Scientist: The target is the DnaB-helicase binding domain-containing protein of a bacterial DNA primase: MSFKFLYLRRGKNLQDEGDRLAYIEEVLKEIAKLSKAVEKDHYLRQLATEFSLSLDALKQQQQIYLSENKNLQSRGSPAKSLW

The starting binder is a nanobody, numbered sequentially rather than by an antibody scheme: QVQLVESGGGLVQAGGSLRLSCAASGSISSMFNAGWYRQAPGKQREVVATSSYTGITDYADSVKGRFTISRDNDKNTVDLQMNNLKPEDTADYYCRASFLDPGSGLEDYWGQGTQVTVSS

The two are predicted to dock like this:
Amino acid sequence: MSFKFLYLRRGKNLQDEGDRLAYIEEVLKEIAKLSKAVEKDHYLRQLATEFSLSLDALKQQQQIYLSENKNLQSRGSPAKSLW
Amino acid sequence: QVQLVESGGGLVQAGGSLRLSCAASGSISSMFNAGWYRQAPGKQREVVATSSYTGITDYADSVKGRFTISRDNDKNTVDLQMNNLKPEDTADYYCRASFLDPGSGLEDYWGQGTQVTVSS
């Protein structure tokens, strides 16, 4: 996983807003693919620390990426939680 | 500081179309994630459509195939194209957007709403 994050930031200037937002989203998308909650929590904490973001806010944003591959997850639950 | 301003609501006959637009002002940053929500009289607010920063979209089942969310990062806008409108689409529509602020982290904002009325 850490090698993938290094790959995702290659050629990016994280002082540039566009590159930074794209990087953060790409990392969130990769975290959403993980099956183990402990791994998700670990990498969300790393992202939160690096960019001075709230862990709870990042967890909330994860909901939007869980629906990216809606063919694998049931969506019969109540309406998608507001992020 | 940041303000989300919706426009494009109004009265339309069933089967008609409307385009809602939401513009962010007072922000030094682009929208990160954005979405459209609605609340009909006597009902809970519900998500209609969401768009991530790189364009991952999701829609409520009731609007799939009829509504299309789009965004323009240069103008800092998020729009909702609503086609084949039905009376049950009548509601107040609200824009929501998040912004990543290096000093204060992730911030969420709501617009004031725009009314859509679909007559039969």

Where does it sit?

Colleague: Against the target's helices and neighbouring loops. Its CDR1 meets target Glu17, Leu21 and Gln61; CDR2 reaches target Glu25 and Tyr65; CDR3 touches target Leu53, Ala57 and Trp83. Every structure and binding effect here is a computed prediction, not a measurement. Each variant is compared with the template, the best design so far.

Scientist: What about phenylalanine 32 to leucine, threonine 50 to isoleucine and leucine 100 to isoleucine?

Colleague: They are predicted to diminish binding sharply, leaving no reliable pose. In the template, Phe32 lies against target Leu21, Ile24, Glu25 and Leu28, Thr50 against target Ile64 and Trp83, and Leu100 against target Leu21, Ile24 and Leu53. The replacements are all hydrophobic, so shape may matter.

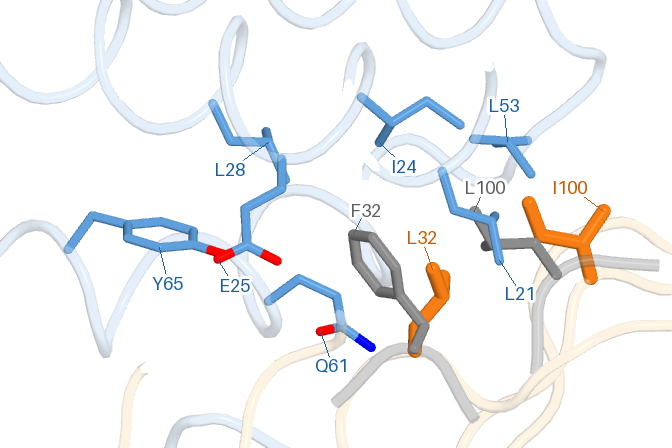
Phenylalanine 32 to leucine and leucine 100 to isoleucine near target Leu21 and Ile24, with old side chains gray, new ones orange and target residues blue. Throughout, dashed lines are the polar contacts of just the one model drawn; the text follows the consensus of the predictions, so the two can differ.

Scientist: Serine 30 to histidine, asparagine 33 to leucine and tyrosine 53 to asparagine?

Colleague: Predicted binding diminishes greatly, and the placement is uncertain. The template's Ser30 and Asn33 hydrogen-bond to target Glu17 and Gln61 respectively, while its Tyr53 covers target Leu21 and Ala22. Leucine's side chain cannot hydrogen-bond, which may contribute.

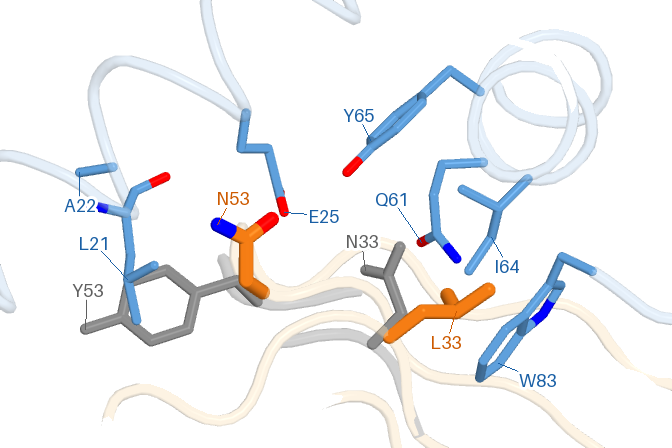
Asparagine 33 to leucine and tyrosine 53 to asparagine, overlaid on the template pose near target Gln61 and Leu21.

Scientist: Asparagine 33 to tryptophan, tyrosine 53 to tryptophan and aspartate 58 to asparagine?

Colleague: This too is predicted to diminish binding greatly, with no dependable structure. Binder Asp58 only grazes the target, but Asn33 nestles against target Ile64 and Trp83, where a large ring may not fit.

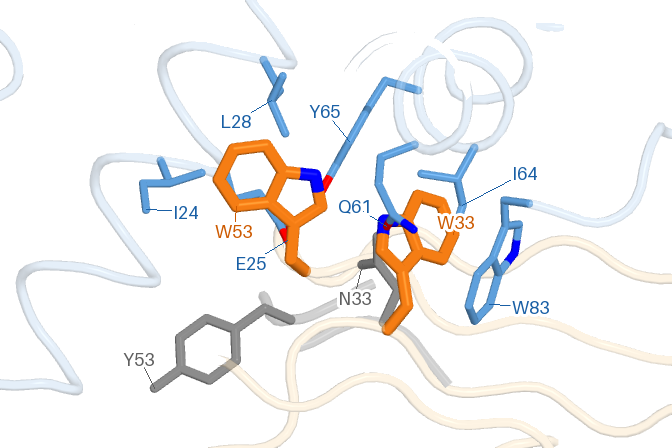
Tyrosine 53 and asparagine 33 to tryptophan, overlaid on the template pose near target Glu25, Ile64 and Trp83.

Scientist: In CDR3, arginine 96 to lysine, serine 98 to valine and leucine 106 to isoleucine?

Colleague: The prediction is much diminished binding and an unresolved pose. Binder Arg96 rests on target Trp83, Leu106 on target Ala57 and Gln61, and Ser98 hardly participates. Lysine keeps the charge but lacks arginine's flat guanidinium group, which suits aromatic rings; that is one possible cause.

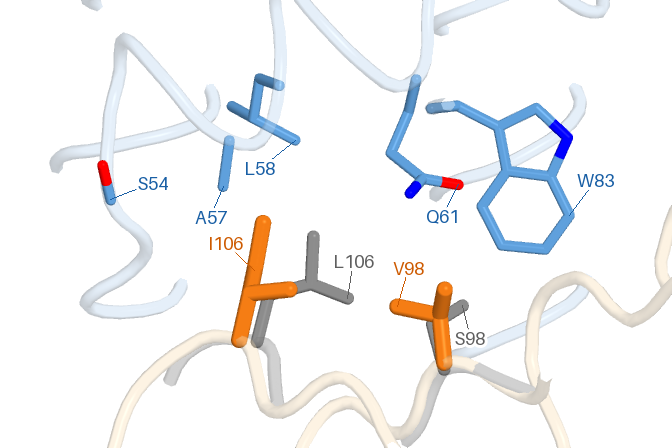
Leucine 106 to isoleucine and serine 98 to valine, overlaid on the template pose near target Ala57, Gln61 and Trp83.

Scientist: Serine 29 to histidine with arginine 96 to valine?

Colleague: The pair is predicted to diminish binding steeply, without a credible pose. Binder Ser29 merely brushes target Glu17, so suspicion falls on position 96, where valine may be too short for target Trp83.

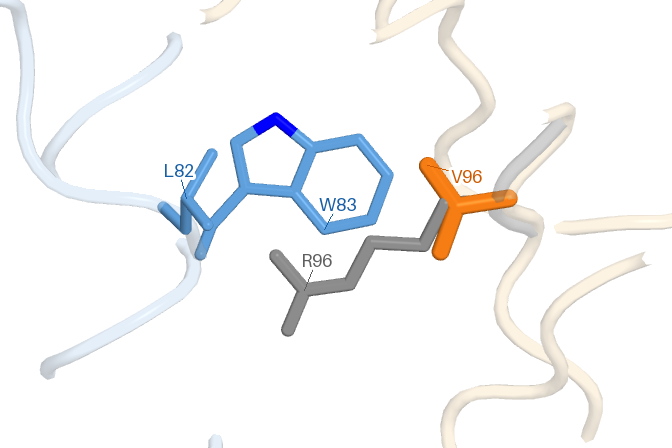
Arginine 96 to valine, overlaid on the template pose beside target Leu82 and Trp83.

Scientist: Serine 30 to lysine with glycine 105 to aspartate?

Colleague: These are predicted to boost binding, and both enter the template. Lys30 keeps the backbone hydrogen bond to target Glu17 and trades serine's side-chain bond for packing against target Glu17 and Gly18, a plausible home for a positive charge. Asp105 hydrogen-bonds to target Ser54, where glycine offered little. The pose shifts, and binder Gly103 gains a backbone bond to target Ser52. Neither substitution can take sole credit.

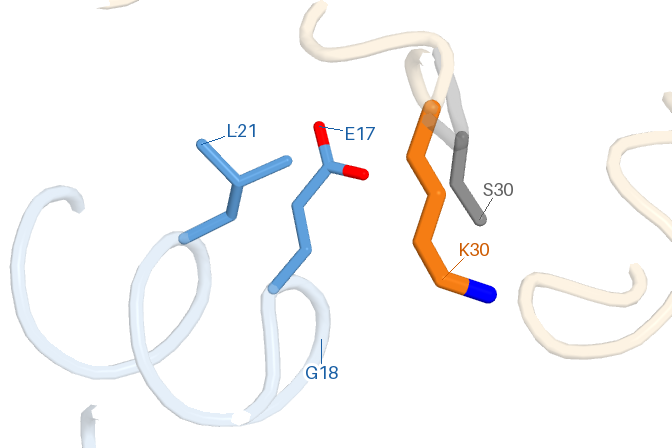
Serine 30 to lysine beside target Glu17, Gly18 and Leu21.

Scientist: Alanine 34 to valine, serine 104 to glutamine and aspartate 108 to asparagine?

Colleague: They are predicted to diminish binding. Binder positions 34 and 104 contribute little before or after. Asp108 hydrogen-bonds to and packs against target Trp83, whereas Asn108 turns to target Gln61 and Ile64. The nanobody moves, and its Lys30 leaves target Glu17. These losses may outweigh the new contacts.

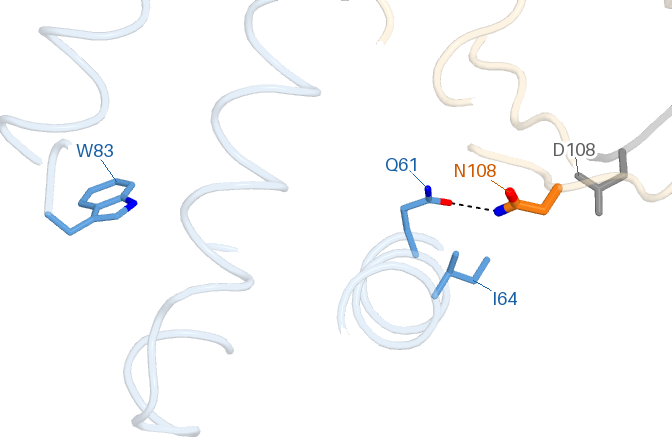
Aspartate 108 to asparagine near target Gln61, Ile64 and Trp83.

Scientist: Aspartate 58 to asparagine, arginine 96 to leucine and leucine 106 to valine?

Colleague: Binding is predicted to diminish severely, with no trustworthy placement. In the template, these residues touch target Ala79, Trp83 and Ala57 respectively. Shortening both CDR3 side chains could leave gaps.

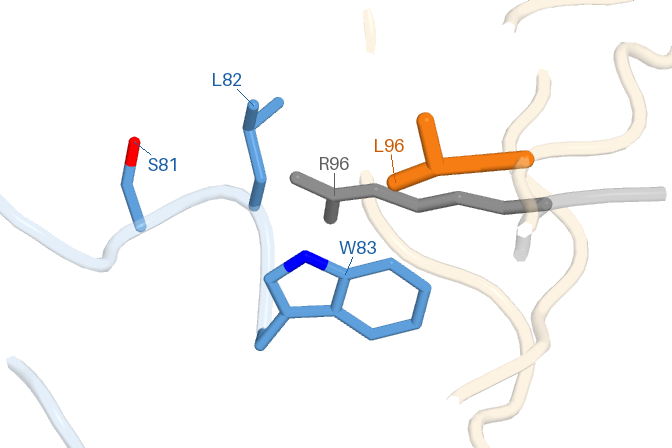
Arginine 96 to leucine near target Ser81, Leu82 and Trp83.

Scientist: Asparagine 33 to aspartate, arginine 96 to phenylalanine and aspartate 105 to serine?

Colleague: Much diminished binding is predicted, and no pose is convincing. Aspartate lacks the amide that binder Asn33 offers target Gln61, and serine may not reach target Ser54. An aromatic partner for target Trp83 does not rescue the combination.

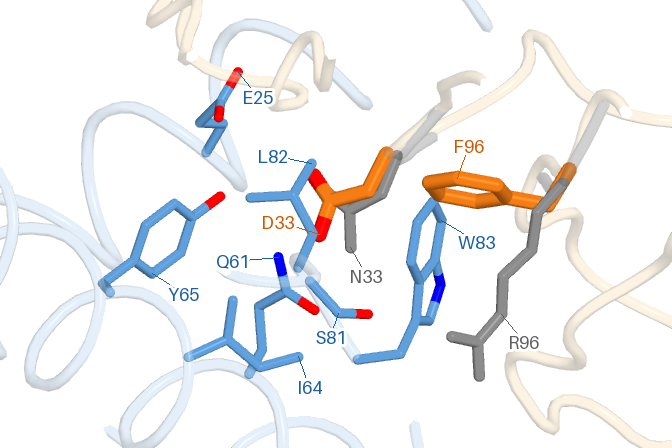
Asparagine 33 to aspartate and arginine 96 to phenylalanine, overlaid on the template pose near target Gln61 and Trp83.

Scientist: Tyrosine 53 and arginine 96, both to asparagine?

Colleague: That is predicted to diminish binding greatly, leaving the geometry unclear. Short amides may poorly replace Tyr53's packing on target Gly18, Leu21 and Ala22, or Arg96's on target Trp83.

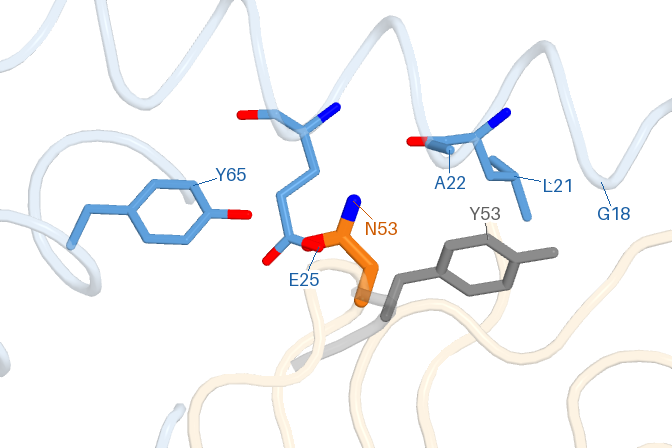
Tyrosine 53 to asparagine, overlaid on the template pose near target Gly18, Leu21 and Ala22.

Scientist: Serine 52 to lysine with proline 102 to leucine?

Colleague: Predicted binding diminishes sharply, without a reliable pose. Binder Ser52 hydrogen-bonds to target Glu25, and lysine may be too long there despite its complementary charge. Binder Pro102 scarcely meets the target but could shape CDR3.

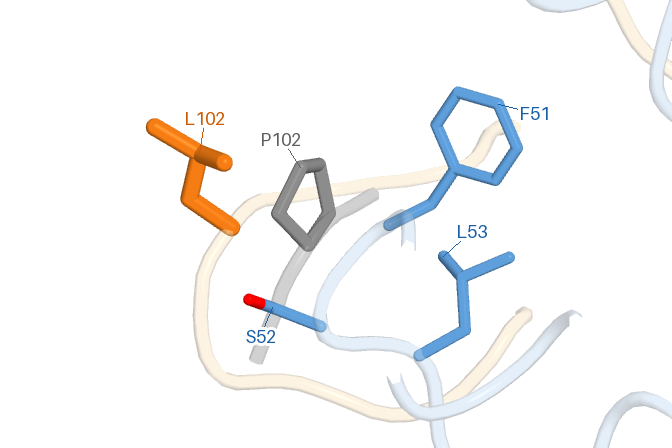
Proline 102 to leucine, overlaid on the template pose near target Phe51, Ser52 and Leu53.

Scientist: Alanine 34 to tryptophan, serine 52 to histidine and tyrosine 59 to methionine?

Colleague: The three are predicted to diminish binding heavily, and the placement is doubtful. Only binder Ser52 has a firm contact to lose, its bond to target Glu25. Crowding by either new ring is plausible.

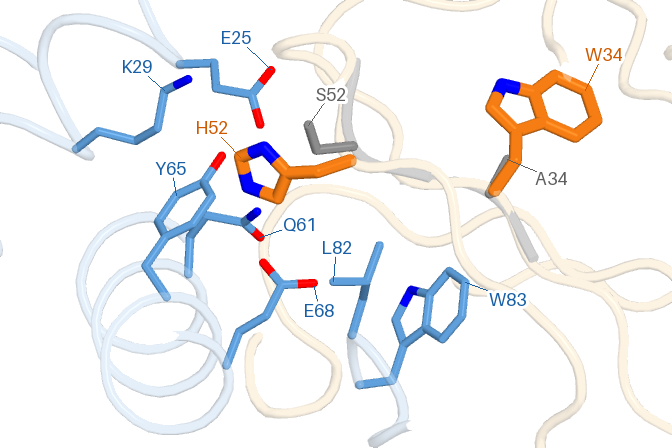
Serine 52 to histidine and alanine 34 to tryptophan, overlaid on the template pose near target Glu25 and Trp83.

Scientist: Isoleucine 56 to threonine with leucine 100 to serine?

Colleague: Predicted binding is about unchanged, so the template stays. Thr56 loosens the contact with target Lys29. Ser100 gives up target Ile24 and Leu53 but keeps Leu21 and hydrogen-bonds to Glu17. In the shifted pose, binder Tyr37 bonds to target Glu68, perhaps offsetting the losses.

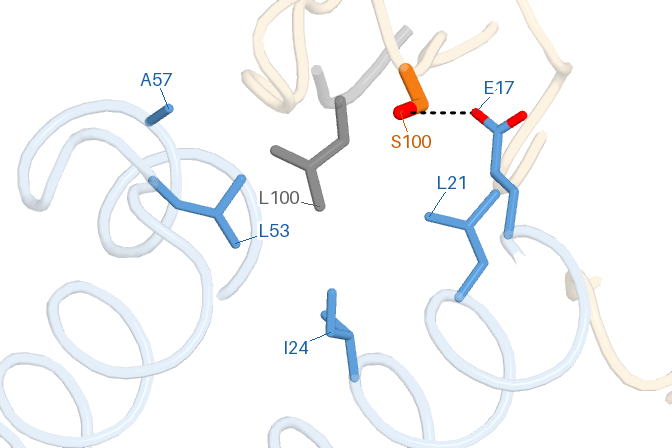
Leucine 100 to serine near target Glu17, Leu21, Ile24 and Leu53.

Scientist: Lysine 30 and proline 102, both to arginine?

Colleague: They are predicted to leave binding much the same, and are not kept. Arg30 reproduces lysine's contacts with target Glu17 and Gly18. Arg102 gains packing on target Arg20, but their like charges may cancel the benefit. Proline evidently is not essential there.

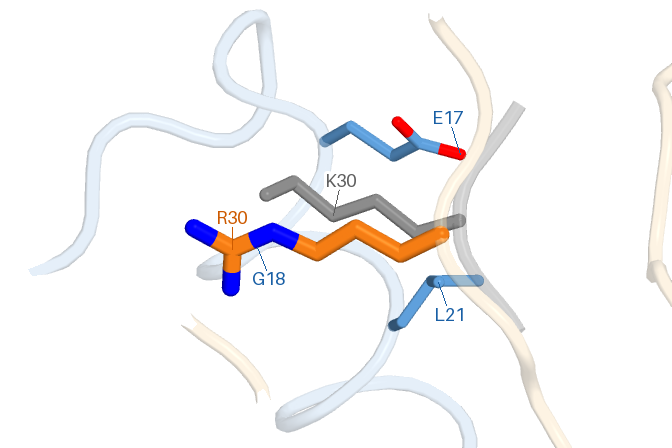
Lysine 30 to arginine beside target Glu17, Gly18 and Leu21.

Scientist: Serine 29 to threonine, tyrosine 53 to threonine and aspartate 105 to glycine?

Colleague: Little change in binding is predicted, and the template stands. Thr29 makes no steady contact, and Gly105 loses the bond to target Ser54 as the pose shifts. Thr53 covers less surface, but keeps its backbone bond to target Glu25 and adds one from its hydroxyl, possibly compensating. Position 53 therefore need not be aromatic.

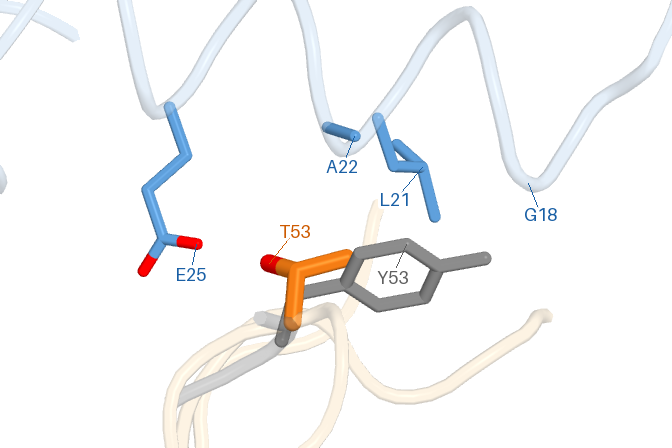
Tyrosine 53 to threonine near target Leu21, Ala22 and Glu25.

Scientist: Leucine 100 to serine, serine 104 to glutamine and leucine 106 to phenylalanine?

Colleague: This variant is predicted to boost binding and becomes the template. Leu106 rests only on target Ala57; in the shifted pose, Phe106 spans target Leu21, Ile24, Leu53 and Gln61. It takes over the hydrophobic patch that Leu100 vacates, while Ser100 and Gln104 only skim the target. The ring probably drives the gain, perhaps using room left by serine, but no variant isolates it.

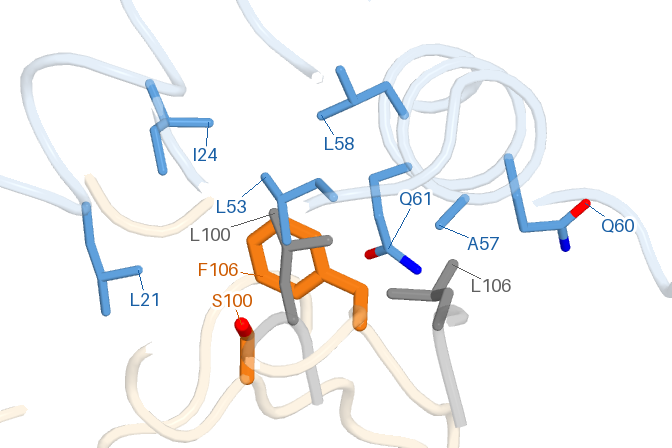
Leucine 106 to phenylalanine and leucine 100 to serine near target Leu21, Ile24, Leu53 and Gln61.

Scientist: Phenylalanine 32 to glutamate, tyrosine 59 to asparagine and aspartate 105 to serine?

Colleague: They are predicted to diminish binding drastically, with no dependable pose. Glutamate would put a charge among target Leu21, Ile24 and Leu28, beside the acidic Glu25, which is probably costly. Binder Asp105's bonds to target Ser54 are also at risk, whereas Tyr59 is peripheral.

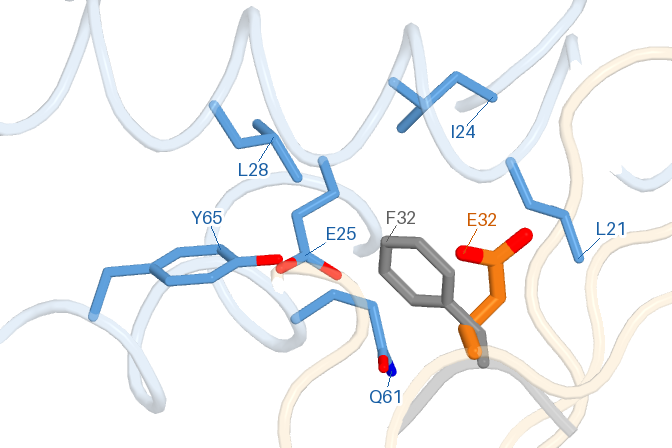
Phenylalanine 32 to glutamate, overlaid on the template pose near target Leu21, Ile24, Glu25 and Leu28.

Scientist: Which design is best overall?

Colleague: The template carrying Lys30, Ser100, Gln104, Asp105 and Phe106. It has a confidently modelled interface and is predicted to bind far better than the start: QVQLVESGGGLVQAGGSLRLSCAASGSISKMFNAGWYRQAPGKQREVVATSSYTGITDYADSVKGRFTISRDNDKNTVDLQMNNLKPEDTADYYCRASFSDPGQDFEDYWGQGTQVTVSS

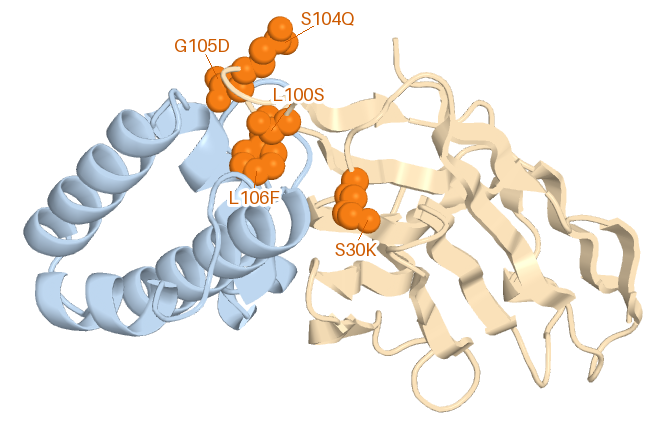
The final complex, with the target pale blue, the binder pale orange and side chains that differ from the start as orange spheres.

Scientist: What does this target want from a binder?

Colleague: The predictions favor phenylalanines at binder positions 32 and 106, covering the hydrophobic patch around target Leu21 and Ile24. Around them, they favor lysine or arginine at 30 for target Glu17, small hydroxyl side chains at 52 and 54 for target Glu25, Asn33 for target Gln61, and Asp105 for target Ser54. Binder Arg96 and Asp108 hold target Trp83, with Arg96 also bonding to the backbone of target Ser81 and Leu82. Positions 53, 56, 100 and 102 tolerate some changes.

They disfavor charge at 32, bulk at 33 or 52, and replacing Arg96. Those substitutions always come with others, so each warning is an inference.